# Nanobody variants against a Marchantia glutaredoxin domain

Target, a glutaredoxin domain-containing protein from Marchantia polymorpha: MICSKNSENAVVVYSKSWCPYCGRVKSLFRELGVEFLLIELDNLVEEQEVQEALRRLTRQSTVPNIFIGGKHIGGCDDTMDLHRRGQLMPLLTAAGAKISKS

Starting nanobody (VHH), numbered sequentially along the chain: QVQLVETGGGLVQPGGSLRLSCTASGFTLSDEIVTWYRQAPGKQRELVAVIMPNPGRTNYTDSVRGRFTISRDNTKNMVYLQMNSLKPEDTAVYYCNVILLDSWGQGTQVTVSS

Predicted starting complex, target first:
């Protein structure tokens, strides 16, 4: 599940629907007009299995857990840091992310 | 400690070519997002090219698109910037960067002068 989602989608956000940090990342991507695949872990029957697979794959056990172009980016702070450094948009474009026009 | 080294800079005539190399010590580049930046005198550092690890998608700033090619050779732990049809406005110090580690090299000078 997670390997195919990460490879088939330019941006994947693993989230929990109640999490404020997940909300910040969703808001940033929506503000930038970036399409992303949202997987709300707390809505999955297989939540524990997906979380363990993510932990094994990335060594990150927290949400949000973000992949761009199949590469594990990290969480909320990592994403915001890329944005502040001006590197998030070039990365999204290189990954083939669909970005709404201005 | 993560270290990056850029090589391959030099003096070249307009229309000429150079290939810049970026190599890493202390880690492998094969699974990293690598970016080339350049900084001309009196200007801000600007993005030149980016390469994703797999499937290796690339992107370029408009001023170099079609002239520069970023690539990687995982067997040599290297990322390259092939610069063709060089122009005087390409004169700058060129830096490679590993985005997620915020790791930079010291840069290599490229000078395009008639």
């Amino acid at each position: 599940m997670i390997c195919s989602k990460n490879s088939e989608n330019a941006v994947v956000v693993y989230s929990k629907s109640w999490c404020p940090y997940c909300g910040r990342v969703k808001s940033l991507f929506r503000e930038l007009g970036v399409e992303f695949l949202l997987i709300e872990l707390d809505n999955l029957v297989e939540e524990q299995e997906v979380q363990e697979a993510l932990r094994r794959l990335t060594r990150q056990s927290t949400v949000p857990n973000i992949f761009i172009g199949g590469k594990h980016i990290g969480g909320c702070d990592d994403t915001m840091d890329l944005h502040r450094r001006g590197q998030l948009m070039p990365l999204l474009t290189a990954a083939g992310a669909k970005i709404s026009k201005s | 400690q993560v270290q990056l080294v850029e090589t391959g800079g030099g003096l070249v005539q307009p229309g000429g070519s150079l290939r810049l190399s970026c190599t890493a010590s202390g880690f492998t580049l094969s699974d990293e997002i690598v970016t080339w930046y350049r900084q001309a005198p009196g200007k801000q550092r600007e993005l030149v090219a980016v390469i994703m690890p797999n499937p290796g998608r690339t992107n370029y700033t408009d001023s170099v698109r079609g002239r520069f090619t970023i690539s990687r050779d995982n067997t040599k732990n290297m990322v390259y910037l092939q610069m063709n049809s060089l122009k005087p406005e390409d004169t700058a110090v060129y830096y490679c960067n590993v985005i997620l580690l915020d790791s930079w090299g010291q840069g290599t000078q490229v000078t395009v002068s008639s």

All structures and binding outcomes here are computed predictions, with no affinity measurements behind them.

## 1. p.Asp102Tyr

With p.Asp102Tyr in CDR3, the nanobody is predicted to bind worse than the starting design, which remains the reference. Asp102 lies against target Arg85 and forms a salt bridge with it. The tyrosine variant has no reliable pose, but losing the negative charge beside that arginine is a plausible cause.

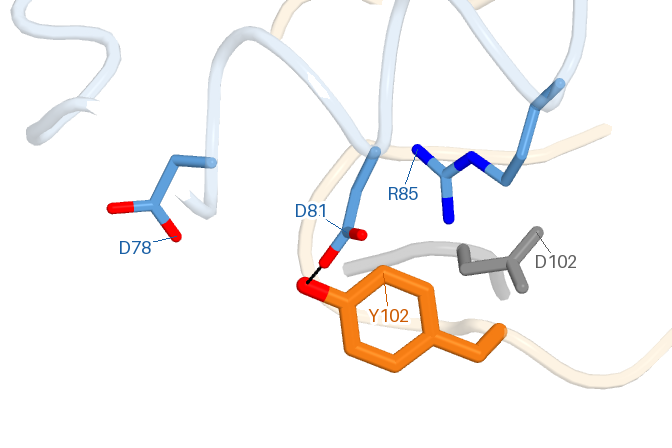
The p.Asp102Tyr site beside target Asp78, Asp81 and Arg85, with the old side chain gray, the new one orange and target residues blue. The close-ups each come from a single predicted structure, whose polar contacts are dashed; a bond that most other predictions lack is treated as absent in the text.

## 2. p.Pro53Gln

The CDR2 mutation p.Pro53Gln leaves predicted binding essentially unchanged. Proline only grazes target Lys71, whereas glutamine rests against it and hydrogen-bonds to the backbone of target Gly69. The extra contacts bring no clear benefit, and the reference keeps Pro53.

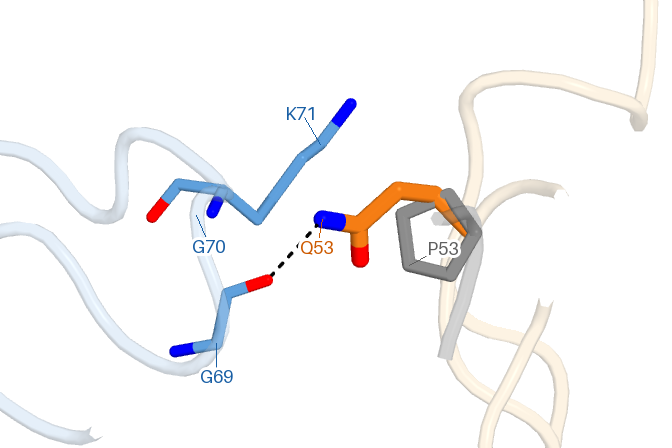
Mutation p.Pro53Gln with target Gly69, Gly70 and Lys71.

## 3. p.Ile99Val

Predicted affinity rises with p.Ile99Val in CDR3, and this variant becomes the reference. Valine retains the backbone hydrogen bond to target Arg85 and the packing against Gln87, but no longer reaches Leu82. Elsewhere, binder Glu32 loses its salt bridge to target Lys71, and binder Arg57 loses some packing. These losses do not explain the gain; perhaps the smaller side chain fits a tight space more easily.

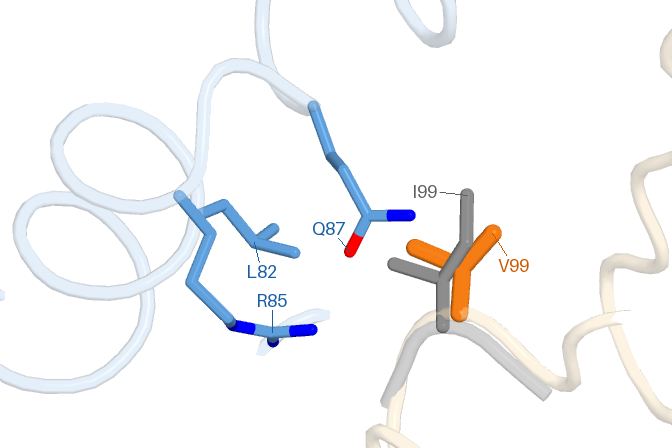
Mutation p.Ile99Val with target Leu82, Arg85 and Gln87.

## 4. p.Val99Leu

Introducing p.Val99Leu in CDR3 is predicted to impair binding severely, so Val99 stays. Valine's contacts with target Arg85 and Gln87 cannot be compared with leucine's, because the variant's placement is uncertain. Leucine is larger and branches farther from the backbone, a shape this site may not accommodate.

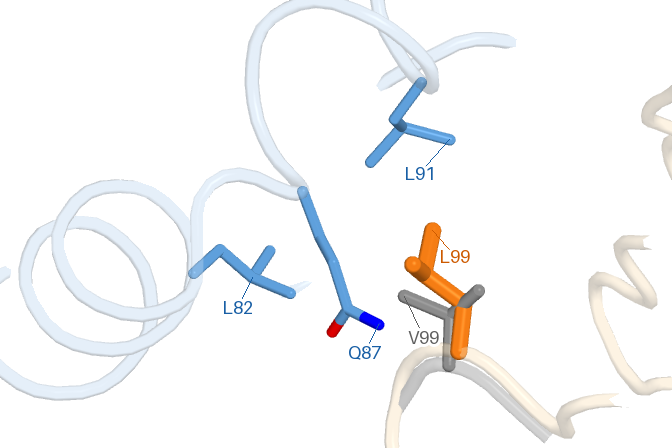
Mutation p.Val99Leu with target Leu82, Gln87 and Leu91.

## 5. p.Leu100Tyr

The CDR3 variant p.Leu100Tyr is predicted to bind far worse and is dropped. Leu100 nestles against target Lys71, Ile73 and Leu82, a largely nonpolar surface suited to an aliphatic side chain. No dependable pose emerges with tyrosine, whose rigid, hydroxyl-bearing ring may fit that surface poorly.

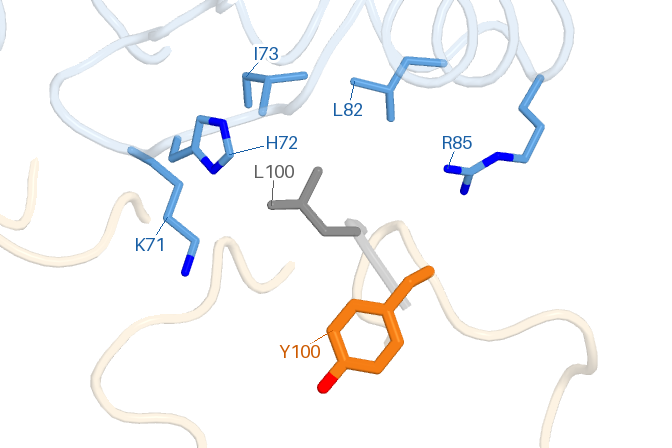
The p.Leu100Tyr variant laid onto the earlier design's pose, with target Lys71, His72, Ile73, Leu82 and Arg85.

## 6. p.Arg57Leu

With p.Arg57Leu in CDR2, the modelled interface improves greatly, making this the new reference. Arginine hydrogen-bonds to the backbone of target Ala94 and touches Ala95; leucine keeps only the Ala95 contact. Binder Pro53 now packs against target Lys71, while binder Met52 leaves Ala95. This alanine-rich patch probably suits a compact hydrophobic residue better than a long, charged one.

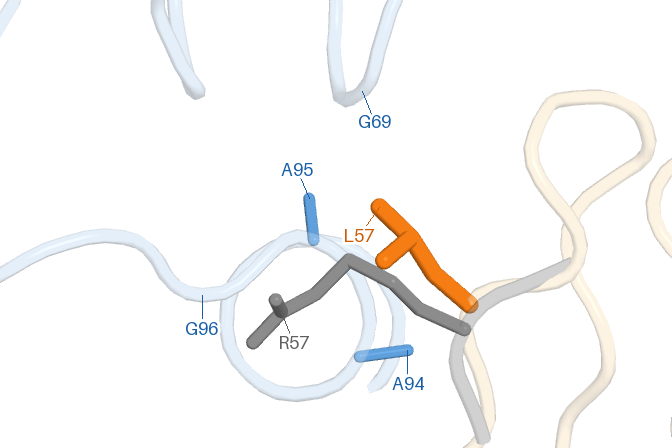
Mutation p.Arg57Leu with target Gly69, Ala94, Ala95 and Gly96.

## 7. p.Ile33Ala

Predicted affinity falls sharply with p.Ile33Ala in CDR1, and Ile33 is retained. Isoleucine packs against target Lys71 and Leu91, whereas alanine only brushes Leu91, probably leaving a gap. Binder Tyr37 also loses its hydrogen bond to target Gln87. New polar links, from binder Glu32 to target Lys71 and binder Asn54 to the target Gly69 backbone, do not compensate.

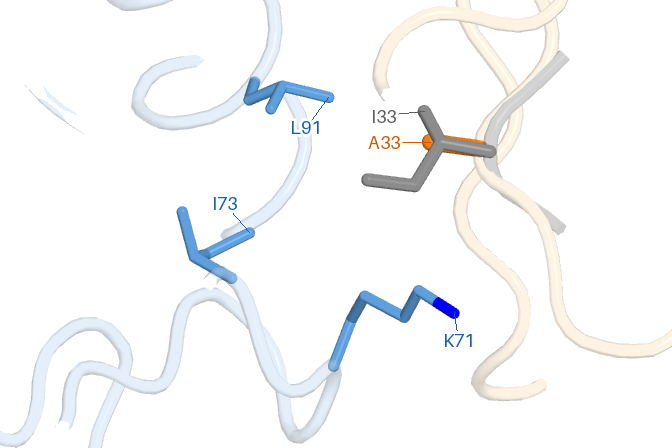
Mutation p.Ile33Ala with target Lys71, Ile73 and Leu91.

## 8. p.Asn59Ser

The CDR2 mutation p.Asn59Ser is predicted to improve binding and joins the reference. Asparagine at this stage touches only target Ala94, while serine contacts both Thr93 and Ala94. The shorter side chain may let this edge of the nanobody settle more snugly against the target helix.

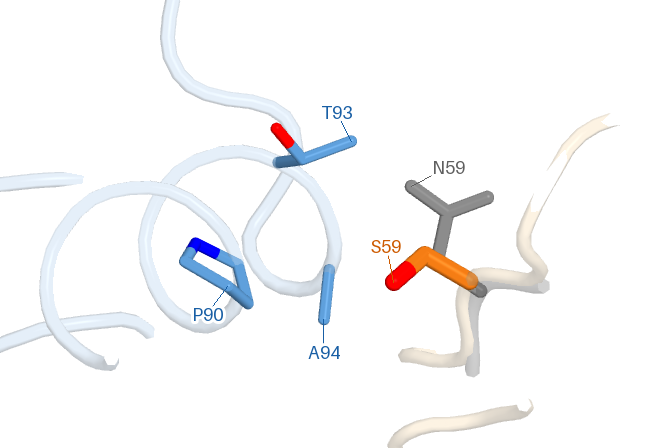
Mutation p.Asn59Ser with target Pro90, Thr93 and Ala94.

## 9. p.Ile33Phe

With p.Ile33Phe in CDR1, the modelled interface deteriorates markedly, and the reference stands. Phenylalanine keeps isoleucine's contacts with target Lys71 and Leu91 and adds Ile68 and Ile73. However, binder Met52 trades target Ile68 for Ala95, and binder Leu57 loses target Gly69. The ring may crowd its neighbours; together with the alanine result, this suggests a site that needs intermediate bulk.

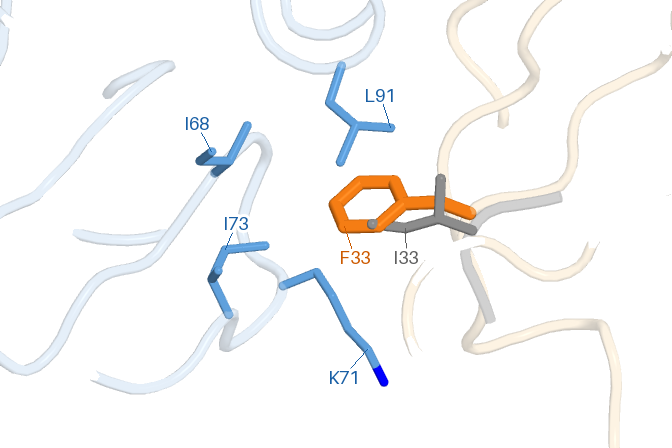
Mutation p.Ile33Phe with target Ile68, Lys71, Ile73 and Leu91.

## 10. p.Asp31Glu

Predicted binding is about the same after p.Asp31Glu in CDR1, and the reference keeps Asp31. Both residues hydrogen-bond to target Lys71 through their own backbone, which likely explains why a longer acidic side chain matters little.

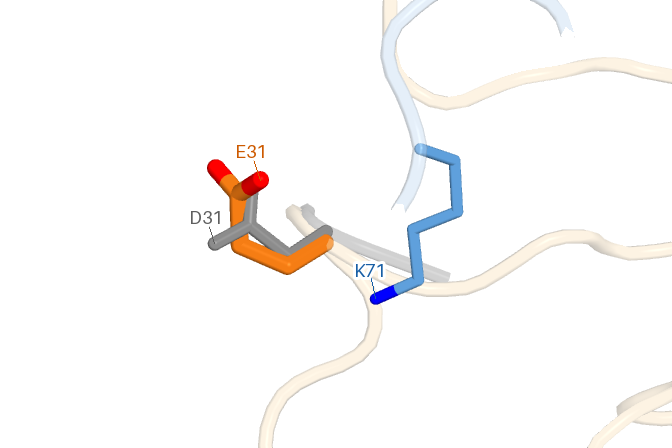
Mutation p.Asp31Glu with target Lys71.

## 11. p.Leu100Gly

For p.Leu100Gly in CDR3, predicted binding is greatly reduced, so Leu100 stays. Glycine has no side chain to cover target Lys71, Ile73 and Leu82, and it may also loosen the loop. As with tyrosine, the complex cannot be modelled with confidence, suggesting that leucine's size and shape both matter.

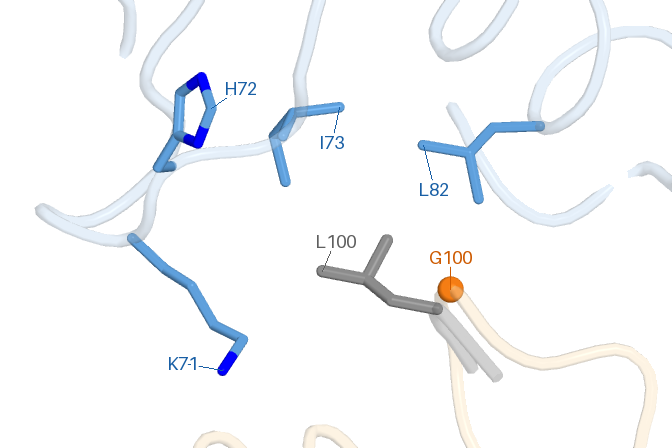
Mutation p.Leu100Gly with target Lys71, His72, Ile73 and Leu82.

## 12. p.Val99Thr

The CDR3 variant p.Val99Thr is predicted to bind worse and is not kept. In the current reference, Val99 also touches target Leu91. Threonine preserves the Arg85 and Gln87 contacts but loses that one, and binder Val50 leaves target Ala94. Gains elsewhere, including a salt bridge from binder Asp31 to target Lys71, fall short. Since threonine nearly matches valine's shape, its polar hydroxyl is the likely liability.

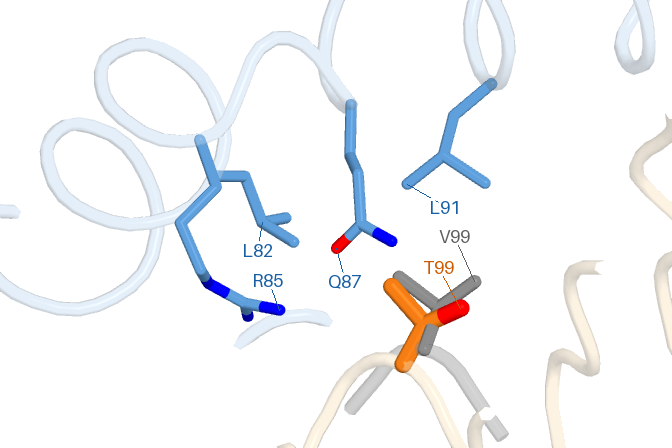
Mutation p.Val99Thr with target Leu82, Arg85, Gln87 and Leu91.

## 13. p.Leu57Arg

The CDR2 reversion p.Leu57Arg is predicted to impair binding substantially, so leucine remains. Leu57 now touches target Gly69 and Ala95, while arginine touches only Ala95. Binder Met52 shifts its packing, binder Ser59 loses target Thr93, and binder Val99 loses target Leu91. This agrees with variant 6 and supports a preference for a nonpolar side chain here.

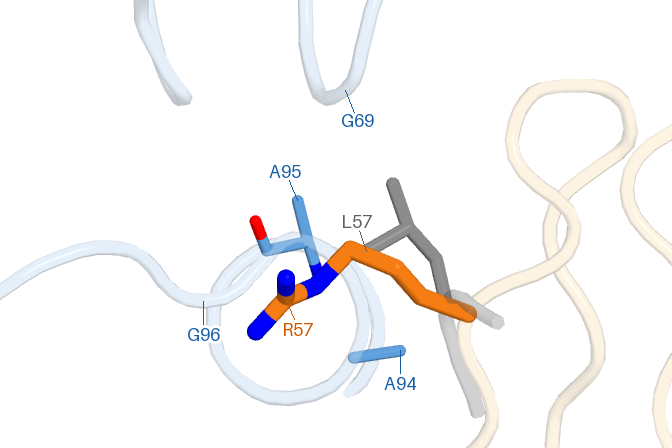
Mutation p.Leu57Arg with target Gly69, Ala94, Ala95 and Gly96.

## 14. p.Val99Leu

Applied to the current reference, p.Val99Leu in CDR3 again makes predicted affinity fall steeply and is discarded. Valine contacts target Arg85, Gln87 and Leu91, whereas leucine once more yields no trustworthy pose. The intervening CDR2 mutations apparently do nothing to relieve the mismatch.

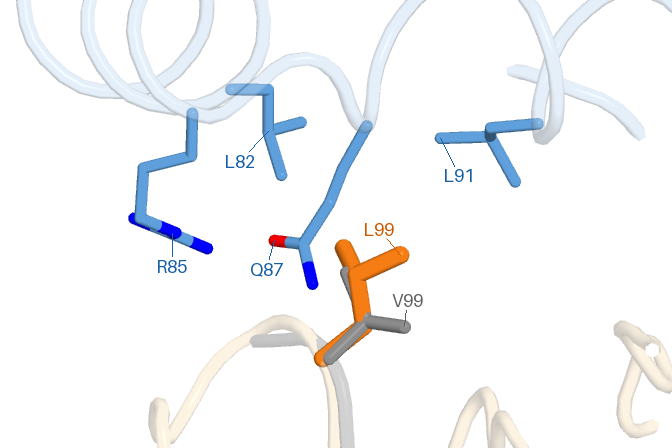
Mutation p.Val99Leu with target Leu82, Arg85, Gln87 and Leu91.

## 15. p.Val99Glu

With p.Val99Glu in CDR3, the nanobody is predicted to bind much worse, and Val99 is kept. The variant's pose is too uncertain to assign contacts. Although target Arg85 is nearby, valine engages it through the backbone, and a longer, charged side chain probably suits the space beside target Leu91 poorly.

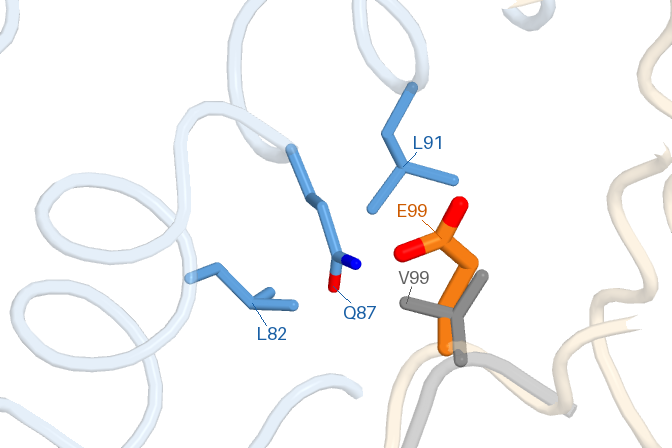
Mutation p.Val99Glu with target Leu82, Gln87 and Leu91.

## 16. p.Val99Ile

Under the CDR3 reversion p.Val99Ile, the modelled interface deteriorates sharply, leaving the reference as it is. Isoleucine keeps the contacts with target Arg85 and Gln87 but misses Leu91. Binder Tyr37 loses its hydrogen bond to target Gln87, binder Leu57 leaves target Gly69, and binder Met52 repacks. One extra carbon may be enough to disturb the wider fit, consistent with variant 3.

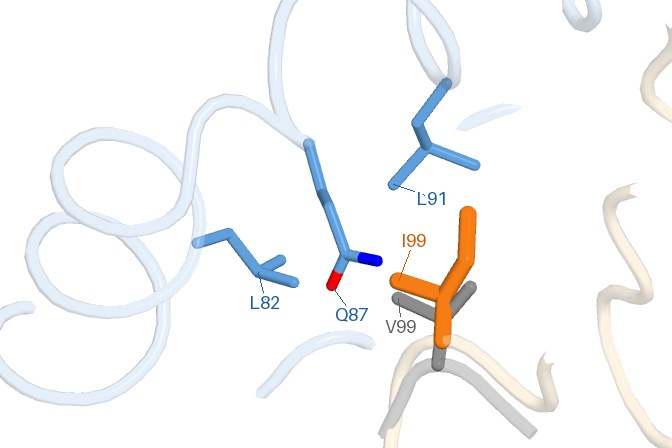
Mutation p.Val99Ile with target Leu82, Gln87 and Leu91.

## The final design and the target's preferences

The best design carries p.Arg57Leu, p.Asn59Ser and p.Ile99Val. It has a confidently modelled interface and is predicted to bind far better than the starting nanobody.

Final sequence: QVQLVETGGGLVQPGGSLRLSCTASGFTLSDEIVTWYRQAPGKQRELVAVIMPNPGLTSYTDSVRGRFTISRDNTKNMVYLQMNSLKPEDTAVYYCNVVLLDSWGQGTQVTVSS

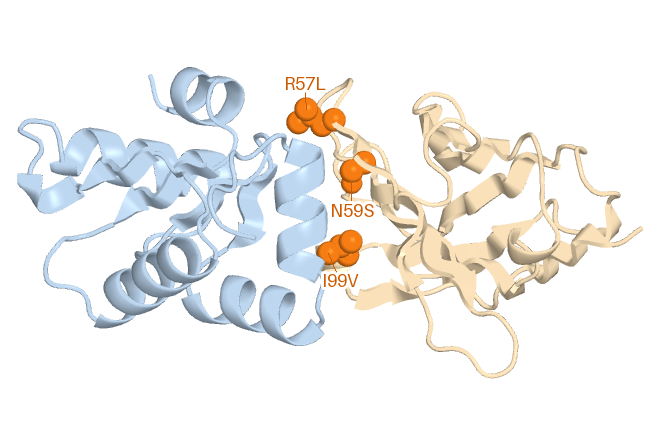
The whole final complex, with the target pale blue, the binder pale orange and side chains that differ from the start shown as orange spheres.

The predictions favor closely fitted aliphatic side chains on this target: binder Ile33 against target Lys71 and Leu91, Val99 against Gln87 and Leu91, and Leu100 against Lys71, Ile73 and Leu82. Position 99 appears to need a small, nonpolar residue branched close to the backbone. In CDR2, they favor hydrophobic Leu57 beside target Gly69 and Ala95, and small Ser59 beside Thr93 and Ala94.

Among polar contacts, they favor keeping acidic binder Asp102 paired with target Arg85. The final model also has hydrogen bonds from binder Tyr37 and Asn97 to target Gln87, and packing by binder Leu47, Val50 and Met52, though none of these residues is mutated here. Binder positions 31 and 53 tolerate the one substitution tried at each.

The predictions argue against aromatic rings or very small residues at binder positions 33 and 100, larger or polar residues at 99, and arginine at 57. Extra contacts alone do not ensure better predicted binding; side chains that fit without disturbing their neighbours appear to matter more.